The target is the ligand-binding domain of zebrafish Ephrin type-B receptor 4b, a receptor tyrosine kinase that recognizes ephrins on neighboring cells. Its binding site combines strands and loops, with a patch of methionines and cysteines bordered by charged side chains.

Target sequence: EEVLMNTKLETSDLRWTIYPSGDPEWEEMSGLDEEGNSVRTFQVCPMDSSVSHWLRTRFIPRHGASQVYVEIRFTMMECSAMPASFRTCKETFNLYYYQSDEDTASATHPAWMENPYSKVDTVAADFLLRRGGERKSNVKTVRVGPLSKKGFYLAFQTQGACMALLSVRVFFKKCPAVSR

The starting design is a helical minibinder of 66 residues: MKKLETIEEFKKELERVAKEADEMSLEELKEALEKFQEFVDENPPEVPPTFASIIFKLIIRISFRR

Predicted structure:
């Protein structure tokens, strides 16, 4: 396999783009994984499922890949652990991608919605955090494609899920050695 | 002192904990979480927008701390 991006390998802030900004918003911070390792995380806990909260990666050159795999490690709060005053809560997030020949995305472009973003999957948690907490995280791998432009962005969207992204790893599979 | 009775007290304590969480013991973090949850259970319409984020951060710290 060839790795295009791995947040665990970054030594500085990732500087991904968020929308909307305000309170609440996606926040980048140092966190811990279930093994106690320090990792760069993104966290968001909305009180209102009527607002979508988006997080977009930096531009990822595809290096010739026609499809990639995205390994996502995350935690998610069980809805029953939230106060009753929170509105509709969800235990999933959505993954989108947007491909481009140029690294020109900004805080306002492309528009933060399905089309121009292409939806890849709705990702559900296998393990949920409760009030007392559980030392478990989720790992899901999702295939993203087809890819034909020079590169792409990934976008994570929550509509009322209280969650943290612990790591994101993007890779594609290469032919076994000594292809002739 | 232990029980939070007004939205003003709740907001001040949230801000203090957000600032000081790295210096707080596990027991102090659990006590703070209990106070916040009790207040929210008794006063649901007054929950400030930052509550969810701070409570989630507390739960994460409690869950993954050794």
């Amino acid at each position: 396999e060839e790795v295009l991006m791995n947040t665990k390998l970054e030594t500085s802030d990732l500087r991904w783009t968020i929308y909307p900004s305000g309170d609440p918003e996606w926040e980048e911070m140092s966190g811990l994984d279930e093994e106690g390792n320090s990792v760069r995380t993104f966290q968001v806990c909305p009180m209102d499922s009527s607002v979508s909260h988006w997080l977009r990666t930096r531009f990822i050159p595809r290096h010739g890949a026609s499809q990639v795999y995205v390994e996502i490690r995350f935690t998610m709060m069980e809805c029953s652990a939230m106060p009753a005053s929170f509105r509709t809560c969800k235990e999933t997030f959505n993954l989108y991608y947007y491909q481009s020949d140029e690294d020109t995305a900004s805080a306002t472009h492309p528009a933060w919605m399905e089309n121009p973003y292409s939806k890849v999957d709705t990702v559900a948690a296998d393990f949920l955090l409760r009030r007392g907490g559980e030392r478990k995280s989720n790992v899901k791998t999702v295939r993203v494609g087809p890819l034909s432009k020079k590169g792409f962005y990934l976008a994570f969207q929550t509509q009322g899920a209280c969650m943290a992204l612990l790591s994101v790893r993007v890779f594609f599979k290469k032919c076994p050695a000594v292809s002739r | 002192m232990k029980k939070l009775e007004t939205i003003e007290e709740f907001k001040k304590e949230l801000e203090r904990v957000a600032k000081e969480a790295d210096e707080m013991s596990l027991e102090e973090l659990k006590e703070a979480l209990e106070k916040f949850q009790e207040f929210v259970d008794e006063n649901p319409p007054e929950v400030p927008p930052t509550f969810a984020s701070i409570i989630f951060k507390l739960i994460i710290r409690i869950s993954f701390r050794r």

All structures and binding outcomes here are computed, not measured. Each step alters the working design, the best binder so far, and is compared with it.

## Step 1: F64N

Binder Phe64, in helix 3, rests against target Asp33, Glu34, Thr75 and Arg135. For predicted binding, is F64N an upgrade or a downgrade?

Result: A slight downgrade. The variant cannot be placed reliably, but the smaller, polar asparagine probably covers less surface than the ring.

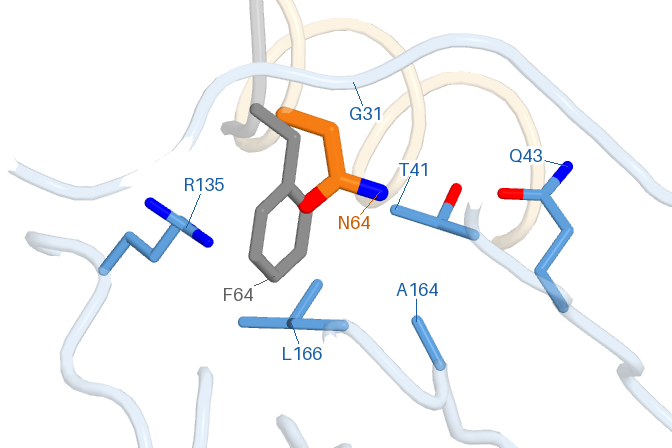
F64N (old side chain gray, new orange) with target Gln43, Arg135 and Leu166 in blue, the old binder overlaid on the new pose. Each close-up shows one of several predicted models, with close polar atoms joined by dashes; some don't hold up in repeat predictions, and the text doesn't count them.

## Step 2: F64K

Two of binder Phe64's target neighbors, Asp33 and Glu34, are acidic. Is F64K, which brings a positive charge, deleterious to modelled binding?

Result: Yes, deleterious. The pose is uncertain. Lysine may lose the ring's packing while meeting repulsion from target Arg135.

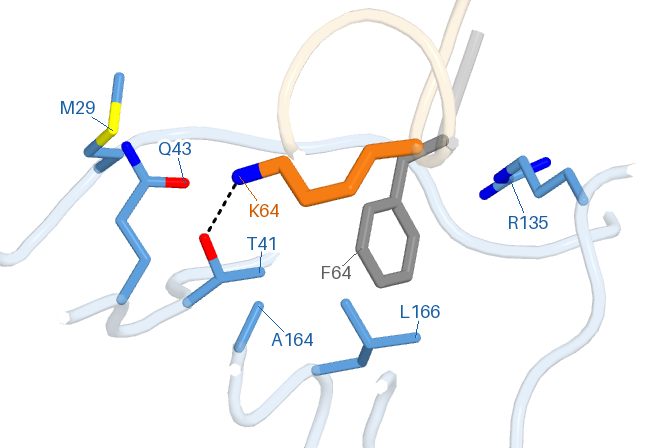
F64K with target Met29, Arg135 and Leu166, the old binder overlaid on the new pose.

## Step 3: K57H

In helix 3, binder Lys57 forms a salt bridge with target Glu27 and leans on Met29. Is the effect of K57H on predicted affinity positive, negative, or null?

Result: Null, so lysine stays. No dependable pose emerges, but tolerance of a mostly uncharged histidine suggests the salt bridge contributes little.

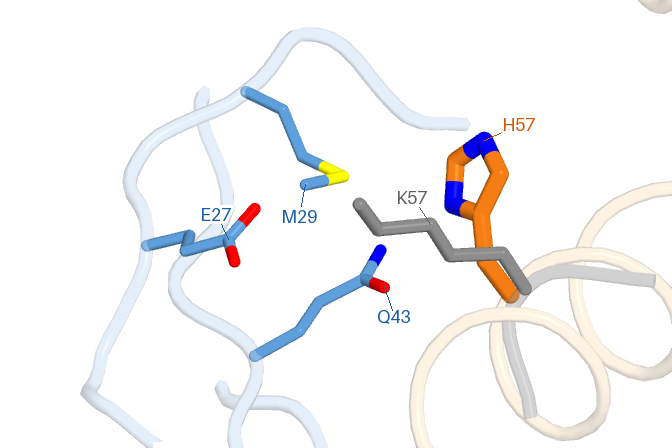
K57H with target Glu27, Met29 and Gln43.

## Step 4: S63A

Binder Ser63, late in helix 3, hydrogen-bonds to the backbone of target Glu134. Is the S63A variant expected to bind less or more avidly?

Result: About equally avidly, and serine remains. Removing the hydroxyl has no evident cost in this design, though the geometry is too uncertain to say why.

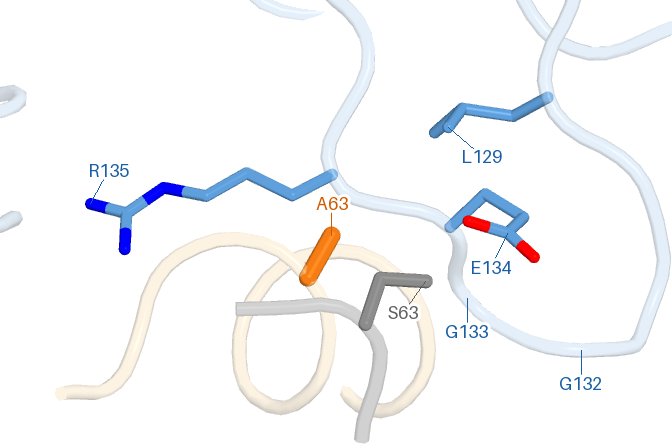
S63A with target Gly133, Glu134 and Arg135.

## Step 5: S53E

Binder Ser53, in helix 3, only grazes target Cys45. How does S53E fare in the predictions?

Result: It fares worse. Without a trustworthy pose, one can only infer that a larger, charged side chain suits this largely nonpolar spot poorly.

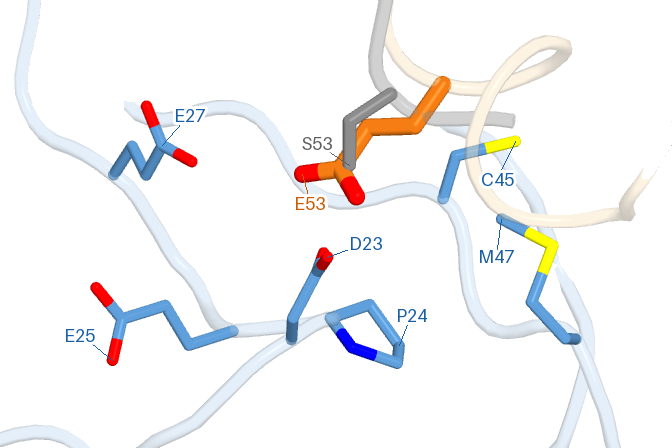
S53E with target Asp23, Glu27, Cys45 and Met47.

## Step 6: Q37Y+A52F

Binder Gln37, in helix 2, touches target Arg131, while binder Ala52, in helix 3, meets target Met47 and Phe86. Does Q37Y+A52F confer improved recognition of the target?

Result: Yes, predicted recognition improves greatly, and both substitutions enter the working design. Tyr37 keeps the Arg131 contact and hydrogen-bonds to the backbone of target Ala81. Phe52 nestles among target Cys45, Met47, Met82 and Pro83, and binder Phe64 now reaches target Leu166. Aromatic rings pack well against sulfur-containing side chains, so better filling of this patch probably helps, but the credit cannot be divided between the substitutions.

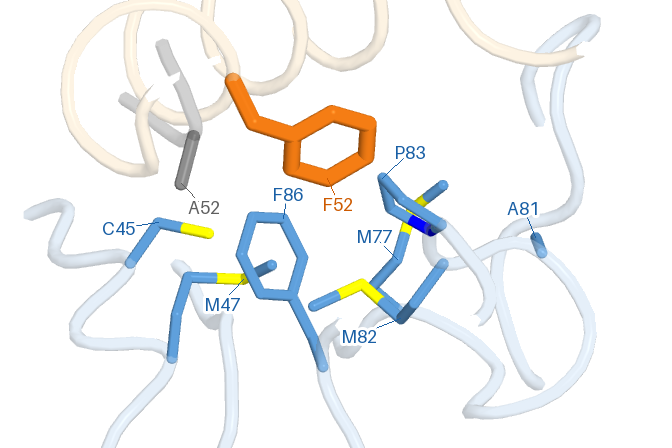
A52F with target Cys45, Met47, Met82 and Pro83.

## Step 7: F56I+K57L

Binder Phe56, in helix 3, lies on target Cys45, Met77, Cys162 and Met163, and its neighbor Lys57 meets target Glu27 and Met29. Is F56I+K57L a predicted upgrade or downgrade?

Result: Neither; a sideways move that is not kept. The binder shifts, setting Ile56 against target Cys45, Met77, Met82 and Cys162, and Leu57 against target Gln43, Val44 and Cys45. The new hydrophobic packing may offset the loss of the salt bridge and of binder Tyr37's hydrogen bond.

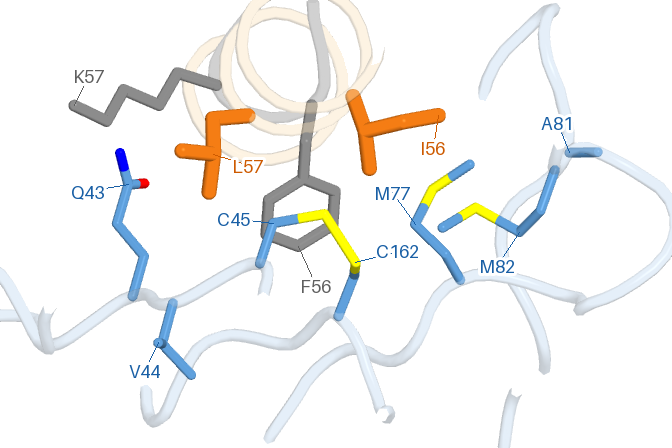
F56I+K57L with target Gln43, Cys45, Met77 and Cys162.

## Step 8: S53I+F64Y

Binder Ser53 skims target Cys45, and binder Phe64 sits among target Leu32, Asp33, Glu34, Thr75, Ser137 and Leu166. Is S53I+F64Y deleterious to computed binding?

Result: Yes, deleterious. Ile53 gains target Gln43, Val44 and Cys45, but Tyr64 trades target Leu32, Ser137 and Leu166 for Arg135. The added hydroxyl may fit poorly near the leucines, or position 53 may lack room; either substitution could be responsible.

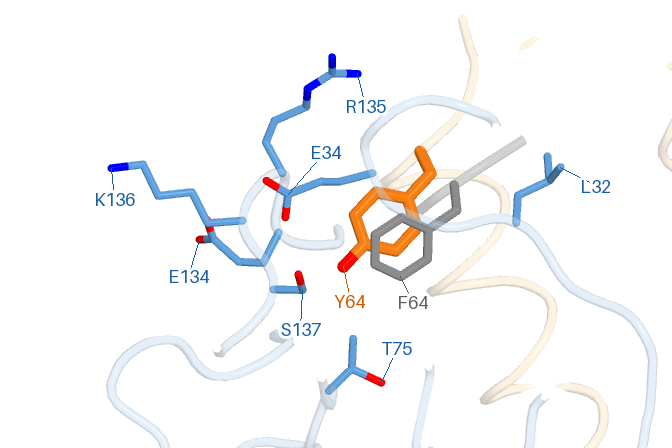
F64Y with target Leu32, Glu34, Thr75 and Arg135.

## Step 9: P48W

Binder Pro48, in the loop before helix 3, has no consistent target contact. Is the effect of P48W on predicted affinity positive, negative, or null?

Result: Strongly negative. Trp48 reaches target Met47, Pro83, Ser85 and Phe86, but binder Tyr37 loses its hydrogen bond, and binder Val40 and Pro49 lose packing. The bulky ring likely disturbs the existing fit, and proline may have helped shape the loop.

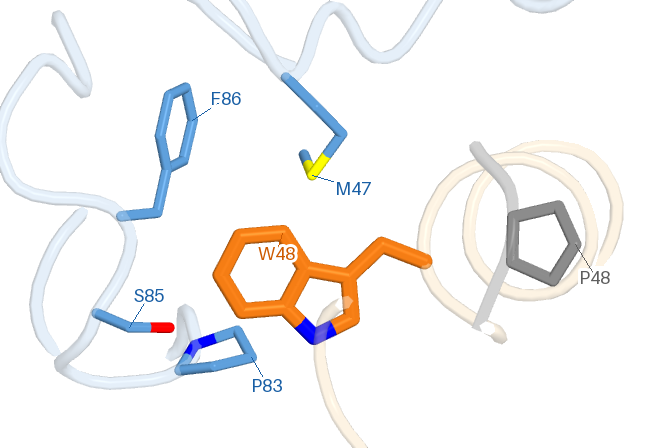
P48W with target Met47, Pro83, Ser85 and Phe86, the old binder overlaid on the new pose.

## Step 10: S63L

Binder Ser63 offers its hydroxyl to the backbone of target Glu134. Is the S63L variant predicted to bind less or more avidly?

Result: Far less avidly. Leu63 contacts target Leu129, Gly133 and Glu134, and its backbone bonds to target Arg135. However, the hydroxyl's bond is gone, as is binder Tyr37's, and binder Phe52 leaves target Cys45 and Met82. Bulk here may pry apart distant parts of the interface.

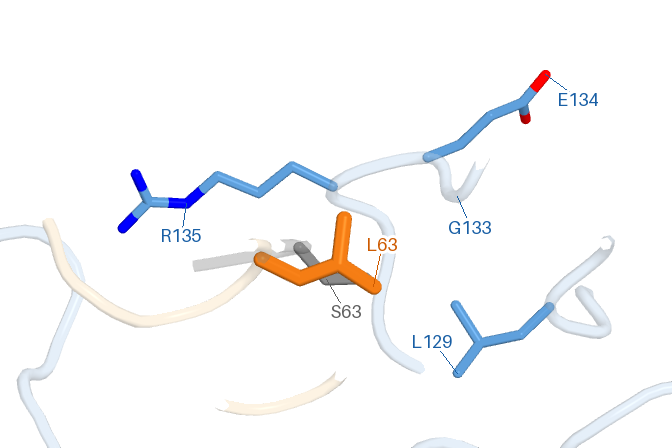
S63L with target Leu129, Gly133, Glu134 and Arg135.

## Step 11: P45E

Binder Pro45, another loop residue, makes no lasting contact with the target. How does P45E fare against the working design?

Result: It fares better in the predictions and is carried forward. Glu45 merely brushes target Ser85, but the backbones of binder Pro44 and Thr50 gain hydrogen bonds to target Ser85 and Asp23, respectively. Removing this proline's constraint plausibly lets the loop settle.

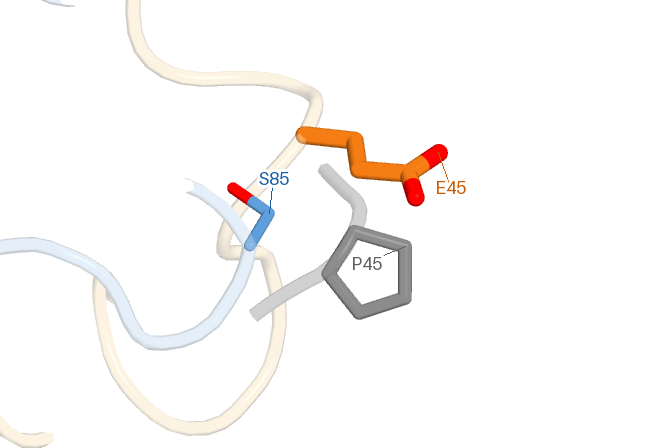
P45E with target Ser85.

## Step 12: D41E

Binder Asp41, in helix 2, forms a salt bridge with target Arg131. Does D41E improve modelled recognition?

Result: No, predicted recognition worsens. Glu41 keeps the bridge, but the new backbone bonds from binder Pro44 and Thr50 disappear, despite some added packing elsewhere. One extra methylene may be enough to nudge the binder out of position.

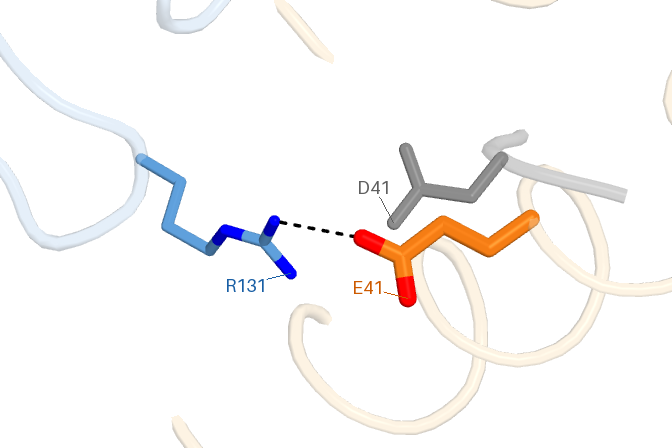
D41E with target Arg131.

## Step 13: F52Q+S63K

Binder Phe52 is surrounded by target Cys45, Met47, Met77, Met82 and Pro83, while binder Ser63 bonds to target Glu134. Is F52Q+S63K an upgrade or a downgrade?

Result: A predicted downgrade. Gln52 retains all those neighbors except Met77, and Lys63 hydrogen-bonds along the target loop from Glu134 to Ser137, yet binder Asp41 loses its salt bridge. Burying a polar amide among methionines may cost more than the new bonds repay, though neither substitution is tested alone.

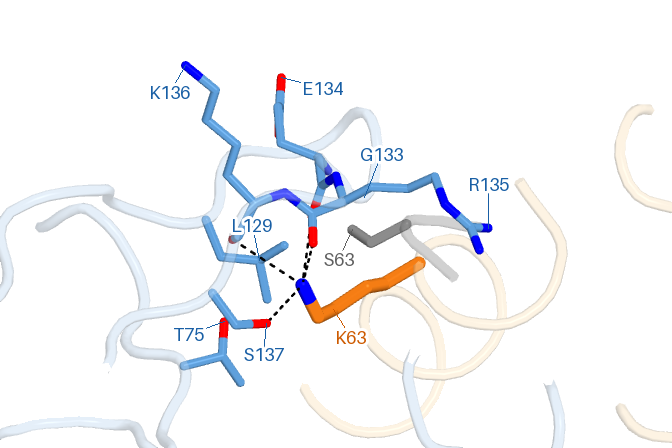
S63K with target Glu134, Arg135, Lys136 and Ser137.

## Step 14: P49G

Binder Pro49, at the start of helix 3, touches target Asp23, Pro24 and Met47. Is P49G deleterious to predicted binding?

Result: No, it is neutral, and proline stays. Gly49 scarcely reaches target Met47, but gains elsewhere, including contacts from binder Ser63 and Arg66 to target Arg135, may compensate.

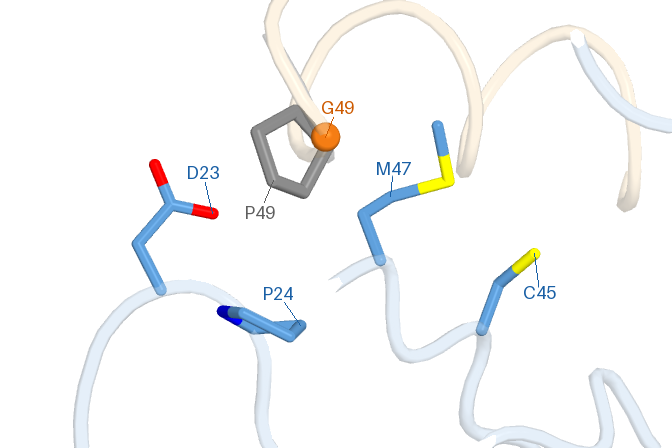
P49G with target Asp23, Pro24 and Met47.

## Step 15: K57R

Binder Lys57 still pairs with target Glu27 and rests on Met29. Is the effect of K57R on computed affinity positive, negative, or null?

Result: Positive, and arginine joins the working design. Arg57 lies against target Met29 and Gln43, with no salt bridge. Its broad guanidinium group may cover these strands better than lysine does, which would fit the earlier hint that charge pairing matters little here.

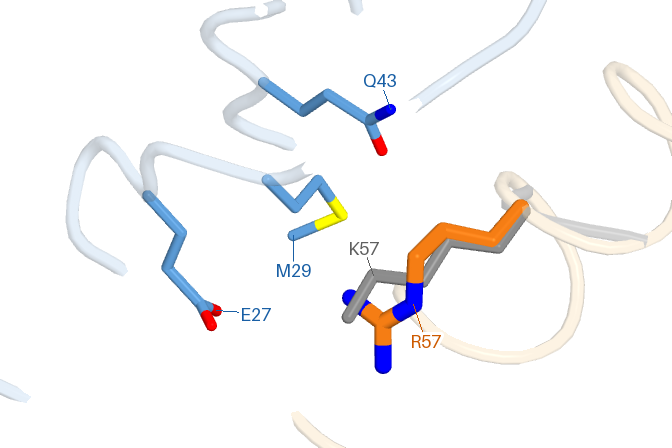
K57R with target Glu27, Met29 and Gln43.

## Step 16: E45L

In the binder's loop, Glu45 makes only glancing contact with target Ser85. Is the E45L variant expected to bind less or more avidly?

Result: About equally avidly, so glutamate is retained. Leu45 settles against target Ser85. That such different side chains perform alike suggests the earlier gain came from removing proline.

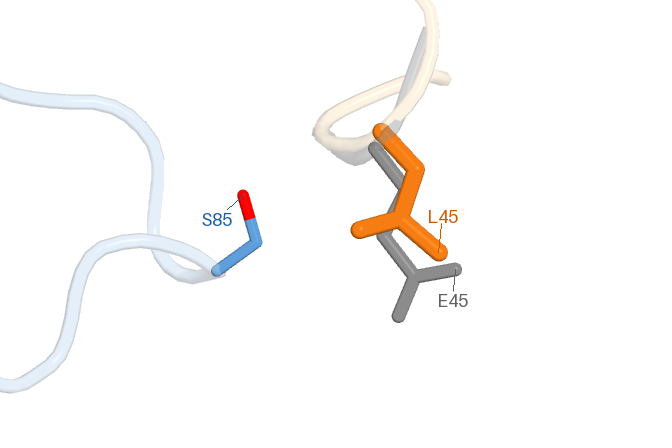
E45L with target Ser85.

## Step 17: S63A

Binder Ser63 touches target Glu134 and bonds to its backbone. How does S63A fare in the current working design?

Result: It is predicted to fare worse. The backbone of Ala63 bonds to target Gly133 and Arg135, but the hydroxyl's bond is lost, and binder Pro49 slips off target Asp23 and Pro24. The same substitution is neutral in step 4, so serine's value seems to depend on the surrounding interface.

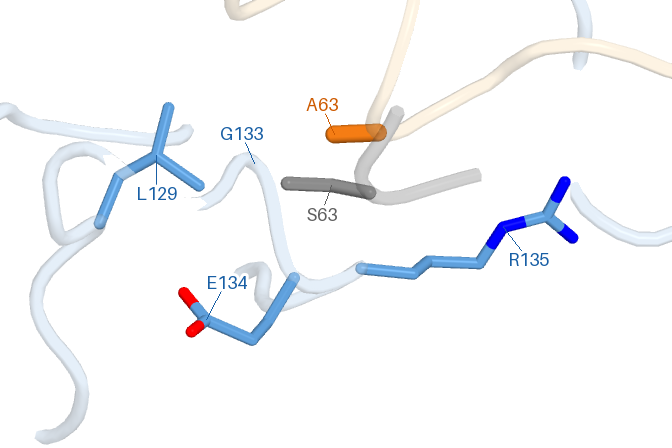
S63A with target Leu129, Gly133, Glu134 and Arg135.

## What this target wants

The best design carries Q37Y+P45E+A52F+K57R and is predicted to bind far better than the start, with a confidently modelled interface.

Final sequence: MKKLETIEEFKKELERVAKEADEMSLEELKEALEKFYEFVDENPEEVPPTFFSIIFRLIIRISFRR

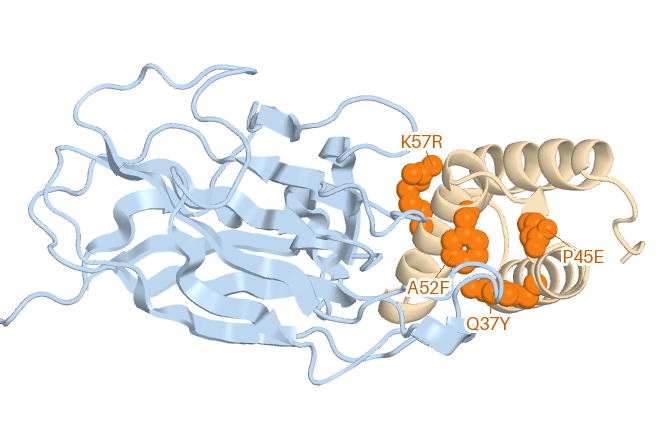
The final complex, with the target pale blue, the binder pale orange and side chains that differ from the start as orange spheres.

The predictions favor a hydrophobic face on binder helix 3, with Phe52, Phe56 and Ile59 covering the target's methionine-rich patch and Phe64 reaching toward target Leu32 and Thr75. Position 56 accepts isoleucine, at least alongside Leu57, whereas no variant lacking Phe64 matches its parent. On helix 2, binder Tyr37 and Asp41 hold target Arg131 through aromatic packing and a short acidic side chain.

Around that core, the predictions favor arginine at binder position 57, a small hydrogen-bonding serine at 63, and glutamate or leucine over proline at 45. They argue against tryptophan at 48, a longer acid at 41, bulk at 63 and, more tentatively, larger residues at 53 or a polar one at 52. Above all, they favor side chains that add contacts while leaving the rest of the interface seated.